# Designing a minibinder for the acyl carrier protein IacP

How can a small protein cover a greasy patch while satisfying the charged groups around it? That is the problem posed by the putative acyl carrier protein IacP from Tautonia, where a helix displays leucine, valine, alanine and methionine between acidic residues that are costly to bury without a partner. All structures and outcomes here are computed predictions of binding, not measurements.

Target sequence: MSDQDLLSSVSGAIRSCSEVARDLAIDPHSRLVEDLSLDSLDLVAVMMHLQDEHAIELDLDAVPGFEVVSDLMTELARQVRPRAA

Starting binder, 93 residues: QLLLRASGLYANADADPKNRKPQPVEARLLPADKKGKPKPPKVPRKLKATIQFLSDNTLRLSIEAGGEIIQAIFEFERDADSATGRIVFRRIQ

Structure prediction before any mutation:
């Protein structure tokens, strides 16, 4: 997946799981808490949405370390690679 | 707004107070405004978590992730489809 495809997928998941973030601009440098008002449970829900969308398993133990949208993109990219999974 | 759907043997809203001990569940977090064309997930994933009823209509969800405990409070959302027995909780905290 390209960086643009990753961003589109993560952004869609965030907007699906948060009414506050639905109308916000979302970039790779957007801060999950400070800019998008996502807490840790919101992030778990976003991760579950991405797992369903891509039929993959994501590392939920990484959620406490996520700070920006690109952190989610990096985890998604890591798991969608067929041989690395 | 997030909804919680949990599978398990545990009755939720009418649980006896002595049955309000933490219990493991497999849960699913869902967006509340899923009004478009619903599409079932290709590979349904459930979240392993712990719930503890705080009253006859509220519970605390706890998820351990990366050495951290993520917690949220949910309120019973009456199931409109009692024929299936599915019970849904709405996040309030």
């Amino acid at each position: 997946m390209s960086d643009q495809d990753l961003l589109s997928s993560v952004s869609g998941a965030i907007r699906s799981c948060s009414e506050v973030a639905r109308d916000l601009a979302i970039d790779p440098h957007s801060r999950l808490v400070e800019d998008l008002s996502l807490d840790s449970l919101d992030l778990v829900a976003v991760m579950m949405h991405l797992q369903d969308e891509h039929a993959i398993e994501l590392d939920l133990d990484a959620v406490p370390g996520f700070e920006v949208v690109s952190d989610l993109m990096t985890e998604l990219a890591r798991q969608v690679r067929p041989r690395a999974a | 707004q997030l909804l919680l759907r949990a599978s398990g043997l545990y009755a939720n809203a009418d649980a006896d107070p002595k049955n309000r001990k933490p219990q493991p569940v497999e849960a699913r977090l869902l967006p509340a405004d899923k009004k478009g064309k619903p599409k079932p997930p290709k590979v349904p994933r459930k979240l392993k978590a712990t719930i503890q009823f705080l009253s006859d209509n509220t519970l605390r969800l706890s998820i351990e992730a990366g050495g951290e405990i993520i917690q949220a409070i949910f309120e019973f959302e009456r199931d409109a489809d009692s024929a299936t027995g599915r019970i849904v909780f709405r996040r309030i905290q």

At the start, binder residues L2, L29, L47, I70, A72 and F74 cover the patch formed by target L41, V44, A45 and M48. At one end, binder R91 forms salt bridges with target D39 and D42. At the other, binder R28 pairs with target D52, and binder R45 hydrogen-bonds to the backbone of target I56.

Each design is made from, and compared with, the best so far, called the incumbent. From here on, residues belong to the binder unless marked as the target's.

## The polar rim and the binder's loops

Design 1 combines P31->H with R91->M and is a far poorer predicted binder. In the incumbent, P31 rests against target S16, while R91 lies across target L41 and pairs with two aspartates. Methionine keeps a long, greasy chain but has no charge, a plausible cost beside carboxylates. The variant has no reliable placement on the target, so its own contacts are unknown.

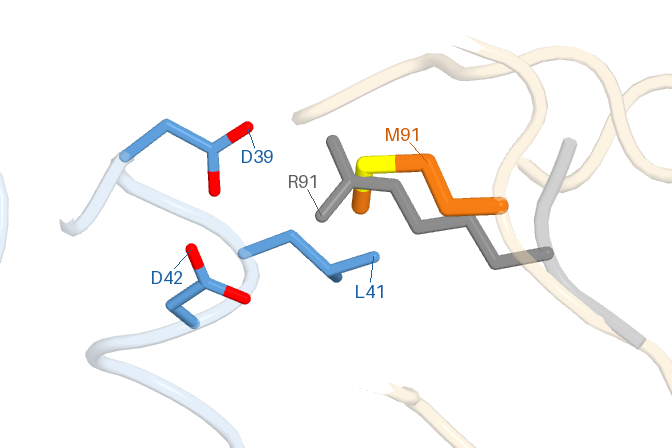
R91->M overlaid on the incumbent's pose, with the old side chain gray, the new one orange, and target D39, L41 and D42 blue. Only one of the repeated predictions is pictured each time, with dashes for its possible hydrogen bonds; the text follows the consensus of the predictions, so the two can differ.

In design 2, R45->A and A65->Q are predicted to weaken binding greatly, leaving the pose uncertain. Alanine cannot reproduce the side-chain hydrogen bond from R45 to target I56, and glutamine may crowd the spot where A65 meets target P64. Either edit could be responsible.

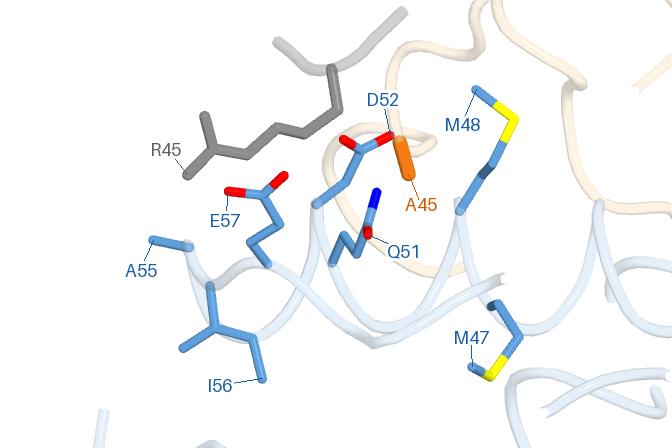
R45->A on the incumbent's pose, near target Q51, A55 and I56.

Design 3, with Q1->S and D16->A, is a better predicted binder and becomes the incumbent. Position 1 only grazes target E19 before and after, and loop position 16 has no lasting contact in either form. Removing a negative charge may suit an acidic target, but the contacts do not explain the gain.

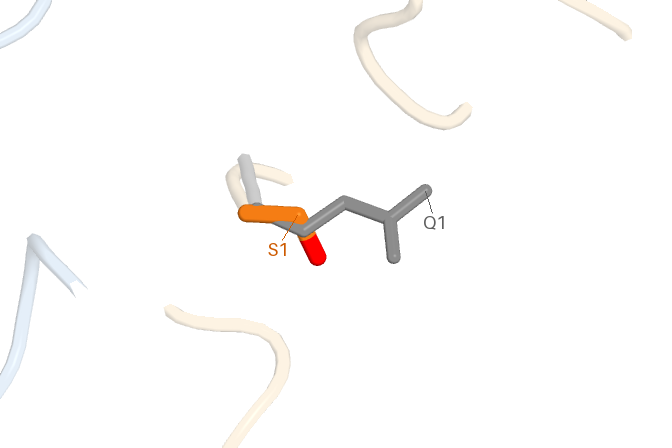
Q1->S, with no target residue close enough to be drawn.

## The hydrophobic patch and its borders

P31->I and L47->S make design 4 a much poorer predicted binder, with no dependable pose. P31 only brushes target S16 and C17 in this incumbent, whereas L47, on strand 3, sits against target V44 and M48. Small, polar serine would probably leave those side chains poorly covered.

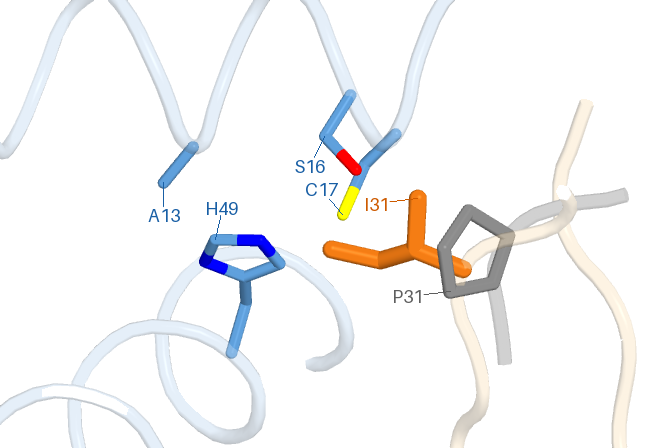
P31->I on the incumbent's pose, beside target S16, C17 and H49.

Design 5 carries R28->V and I63->V, and predicted binding weakens sharply. Valine cannot keep the salt bridge from R28 to target D52, and it shortens I63, which only just reaches target L41 and V44. No trustworthy complex emerges, and the two effects cannot be separated.

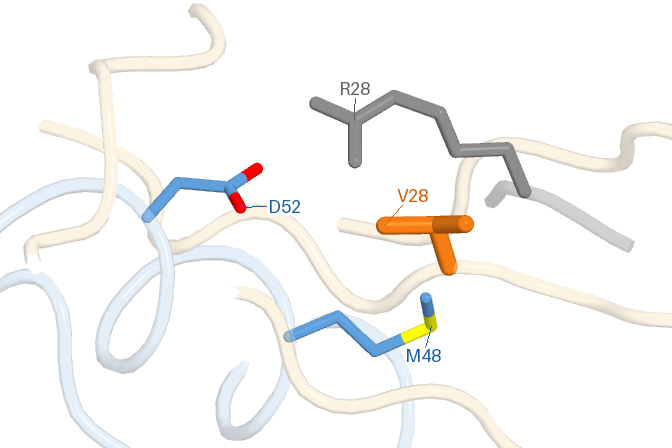
R28->V on the incumbent's pose, with target M48 and D52.

With P38->V and L61->R, design 6 is a far poorer predicted binder and cannot be placed with confidence. P38 leans on target H49, and L61, on strand 4, lightly touches target L41. Arginine there would bring a charge toward the greasy patch and might also disturb the binder's fold.

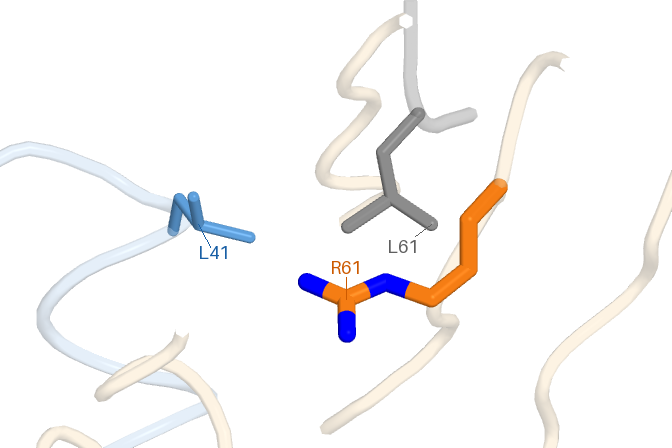
L61->R on the incumbent's pose, near target L41.

Design 7 pairs E64->D with I70->M, which is predicted to weaken binding severely. E64 hardly meets target D61, but I70, on strand 5, fits against target S40 and L41. Flexible methionine may fill that space less well than branched isoleucine, though the new pose is too uncertain to tell.

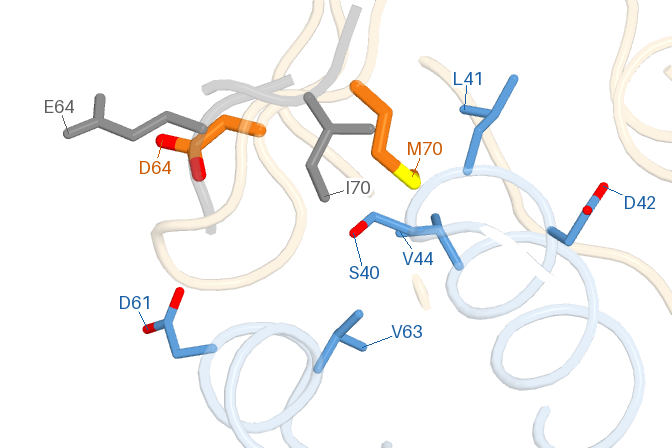
I70->M and E64->D on the incumbent's pose, near target S40, L41 and D61.

Design 8, with L2->T and R28->T, is a poorer predicted binder. T2 gives up leucine's contacts with target L41 and A45, and T28 merely skims target M48 instead of pairing with target D52. That aspartate also loses P41 but gains packing and a backbone hydrogen bond from K42, apparently too little to compensate.

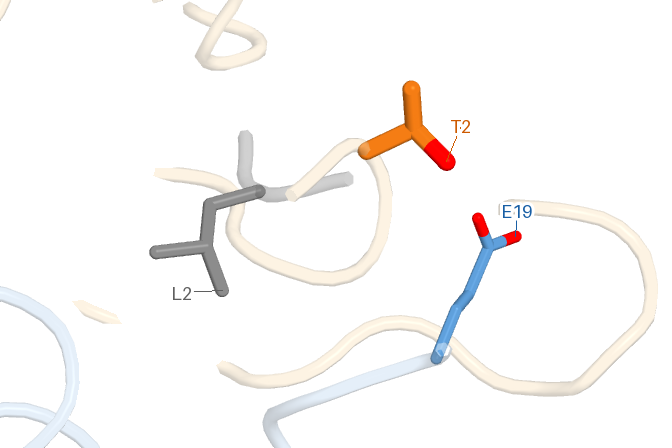
L2->T near target E19, with the old binder laid onto the new pose.

In design 9, L2->I, V43->N and A65->V leave predicted binding about the same, so the incumbent stays. I2 keeps contact with target A45 but not target L41, and V65 meets target P64 as alanine does. Where V43 has no stable contact, N43 hydrogen-bonds with target D52 and rests against target A55. P31 also gains contact with target H49. Gains and losses may cancel, or the added contacts may be worth little.

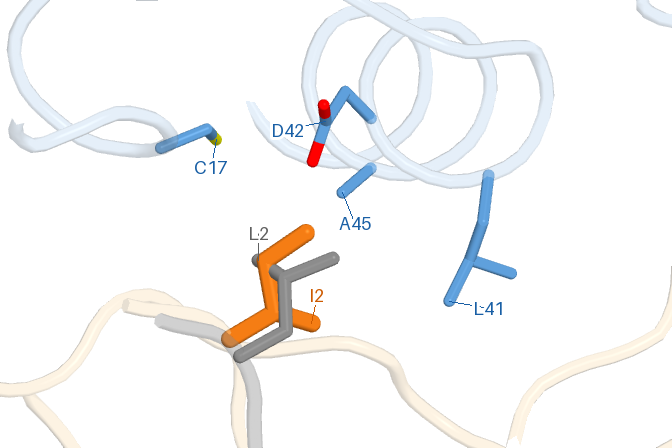
L2->I among target C17, L41, D42 and A45.

Design 10 brings together P38->L, R45->M and R91->F and is a much poorer predicted binder, without a credible pose. The first edit changes the residue against target H49. The others remove the groups that bond to the backbone of target I56 and to target D39 and D42. Greasy side chains seem poor substitutes at these polar sites.

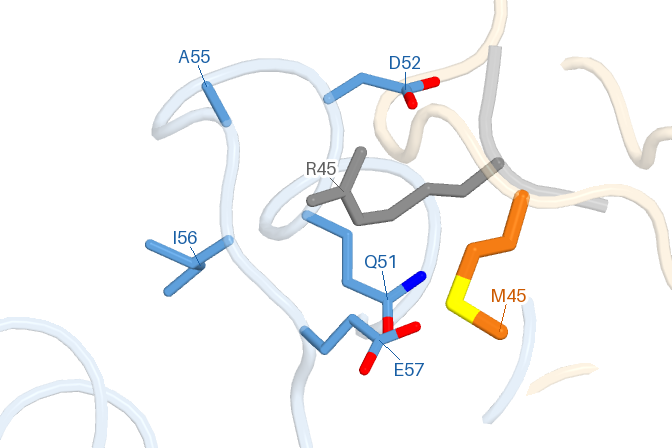
R45->M on the incumbent's pose, near target Q51, I56 and E57.

K39->R and I70->V, in design 11, are predicted to weaken binding greatly, and the placement becomes unreliable. K39 has no persistent target contact, while valine removes just one carbon from the side chain against target S40 and L41. This suggests a demanding fit at position 70, although the loop edit may contribute.

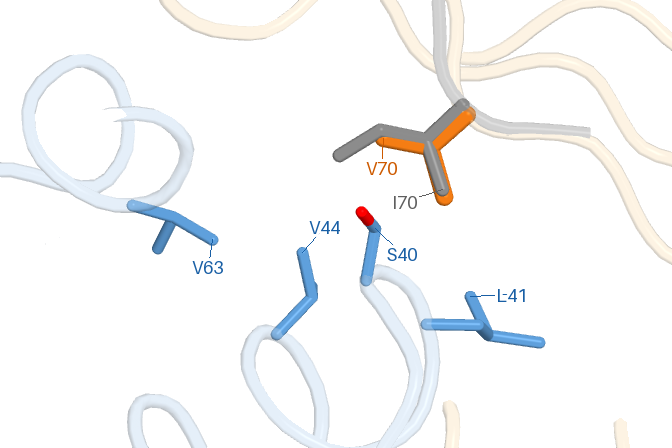
I70->V beside target S40, L41, V44 and V63.

Design 12 introduces L2->N and D33->W and is a far poorer predicted binder. Asparagine puts a polar amide where leucine covers target L41 and A45, and tryptophan cannot form the salt bridge that D33 makes with target R22 in this incumbent. Both are plausible costs, but no firm pose is available to check them.

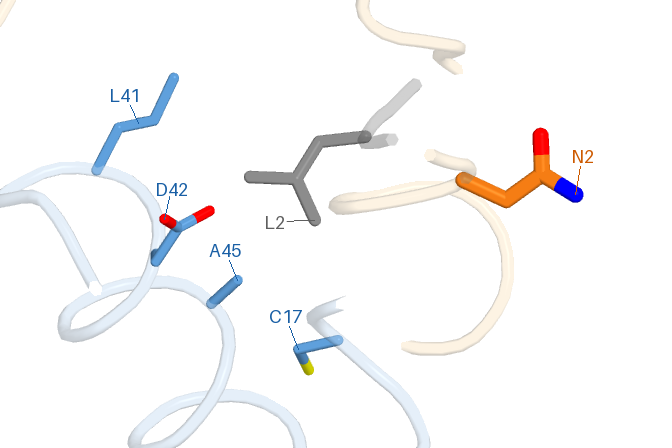
L2->N with target C17, L41, D42 and A45.

## Around target L41 and D52

In design 13, L2->I and A72->G are predicted to strengthen binding, and both are carried forward. Yet I2 makes no steady contact here, and G72 only grazes target L41, which alanine presses against. L29 also loses target L41, and R28 loses its salt bridge to target D52, which instead accepts a hydrogen bond from the backbone of R45. The binder may settle more favorably, but the contacts offer no clear explanation.

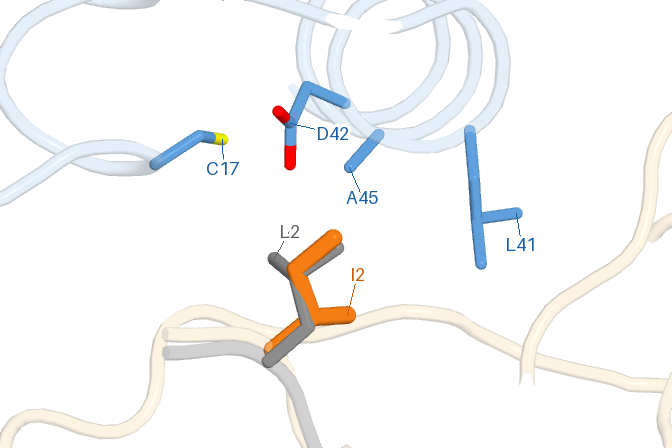
L2->I beside target C17, L41, D42 and A45.

Design 14, with I2->Y and R91->I, is a much poorer predicted binder whose pose is unresolved. I2 has no steady contact to lose, though tyrosine may be too bulky there. Isoleucine at position 91 cannot pair with target D39 and D42, which seems the likelier cost.

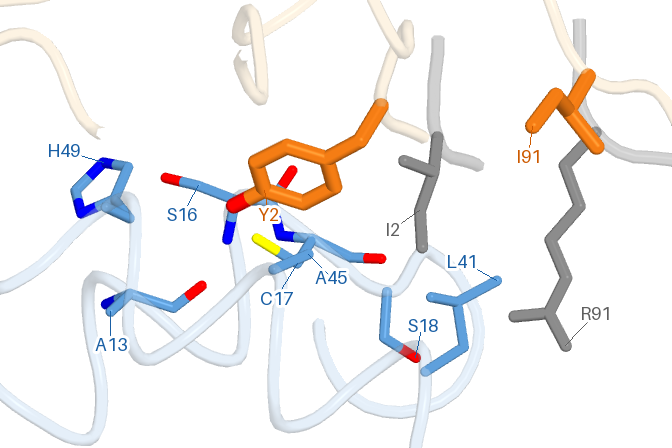
I2->Y and R91->I on the incumbent's pose, with target S16, C17, L41 and A45.

S1->M and F74->Q are predicted to weaken binding sharply in design 15. Position 1 stays off the target, and Q74 still meets target L41, now offering an amide in place of an aromatic ring. The binder shifts: P31 and K42 engage target D52 and V43 reaches target A55, while R45 loses its hydrogen bonds to target D52, A55 and I56. A poorer match on the patch may thus unsettle the rim.

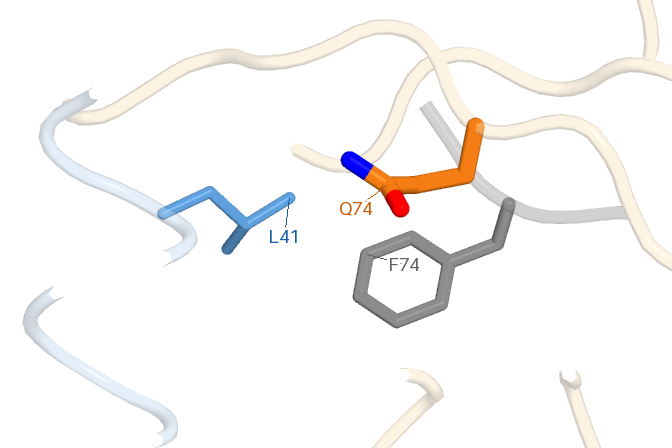
F74->Q beside target L41, with the old binder laid onto the new pose.

Design 16 combines R45->T and I70->T and is a far poorer predicted binder, with no convincing pose. Threonine is probably too short to reach the backbone of target A55 and I56 as arginine does. At position 70 it keeps isoleucine's branching but brings a hydroxyl and less bulk to target L41.

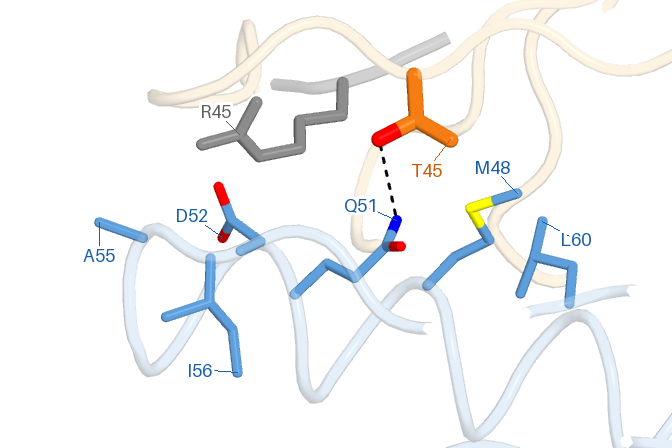
R45->T near target Q51, D52, A55 and I56.

With L29->I, L47->N and R91->S, predicted binding weakens greatly in design 17, and the placement is doubtful. L29 only brushes target A45 and M48. The other edits look costlier, setting an amide against target V44 and M48 and removing the charged partner of target D39 and D42.

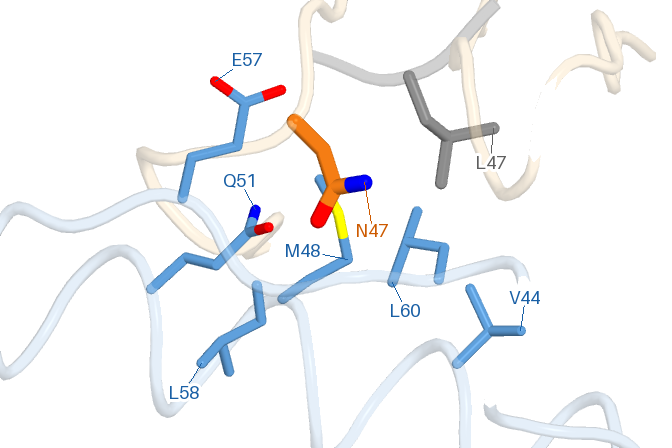
L47->N on the incumbent's pose, near target V44, M48 and Q51.

Design 18 carries S1->Q and R91->K and is a much poorer predicted binder, lacking a reliable pose. The first edit restores the starting residue at a position now off the target. Lysine keeps the positive charge but lacks arginine's flat, forked guanidinium group, which may be needed to engage target D39 and D42 together.

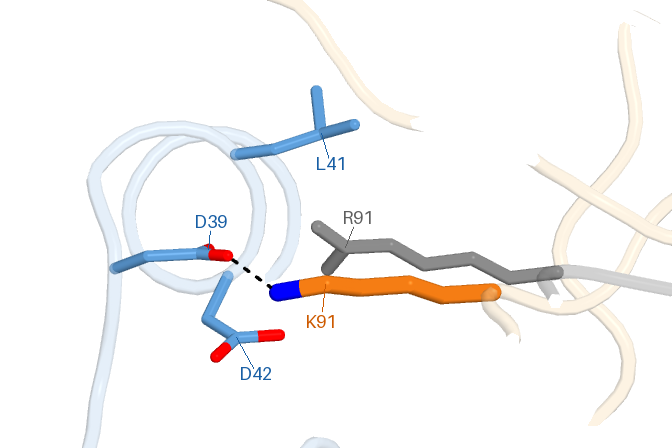
R91->K with target D39, L41 and D42.

In design 19, K21->E, V43->N and R86->D are predicted to strengthen binding, and all three are kept. Loop positions 21 and 86 have no lasting target contact before or after. Whereas V43 scarcely reaches target D52, N43 nestles against target D52 and A55, bonding to the aspartate through its own backbone and to the aspartate's backbone as well. The backbones of A32, K35 and K42 gain hydrogen bonds to target H49, R22 and D52, respectively, while R45 loses its bond to target D52 and A65 leaves target P64. Asparagine seems to suit this edge, but it also appears in design 9 without a net gain, so it cannot take sole credit.

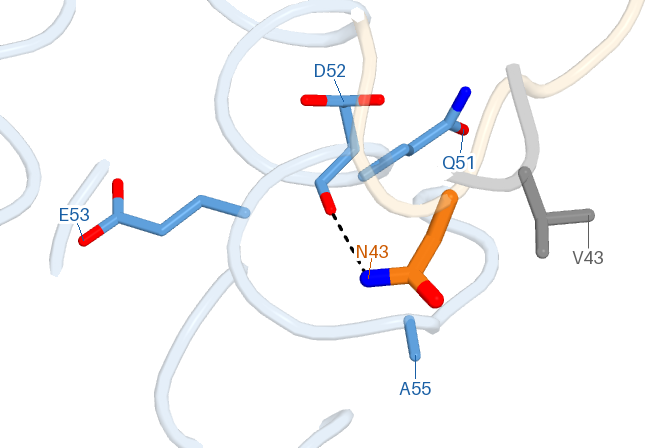
V43->N beside target Q51, D52, E53 and A55.

## The whole interface

Design 19 is the best overall and a far better predicted binder than the start, with a confidently modelled interface. It carries Q1->S, L2->I, D16->A, K21->E, V43->N, A72->G and R86->D.

Final sequence: SILLRASGLYANADAAPKNREPQPVEARLLPADKKGKPKPPKNPRKLKATIQFLSDNTLRLSIEAGGEIIQGIFEFERDADSATGDIVFRRIQ

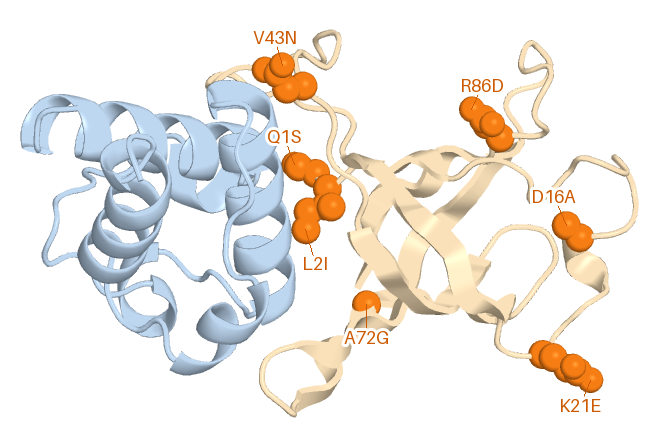
The final complex, with the target pale blue, the binder pale orange and the side chains that differ from the start as orange spheres.

The predictions favor a closely fitted hydrophobic center: leucine at position 47 against target V44 and M48, isoleucine at 70 against target S40 and L41, and phenylalanine at 74 on target L41. L29 adds cover over target M48. Position 2 suits leucine or isoleucine, and I2 meets target L41 and A45 in the final complex, though that contact varies between models.

At the rim, they favor arginine at 91 for target D39 and D42, arginine at 45 for the backbone of target A55 and I56, and a loop that hydrogen-bonds to target D52, as K42 and N43 do.

They argue against polar residues on the patch, reshaping I70, and replacing either of those arginines, even with lysine at 91. Because every design changes several residues, these preferences are inferences, firmest where different substitutions at one position accompany the same predicted loss.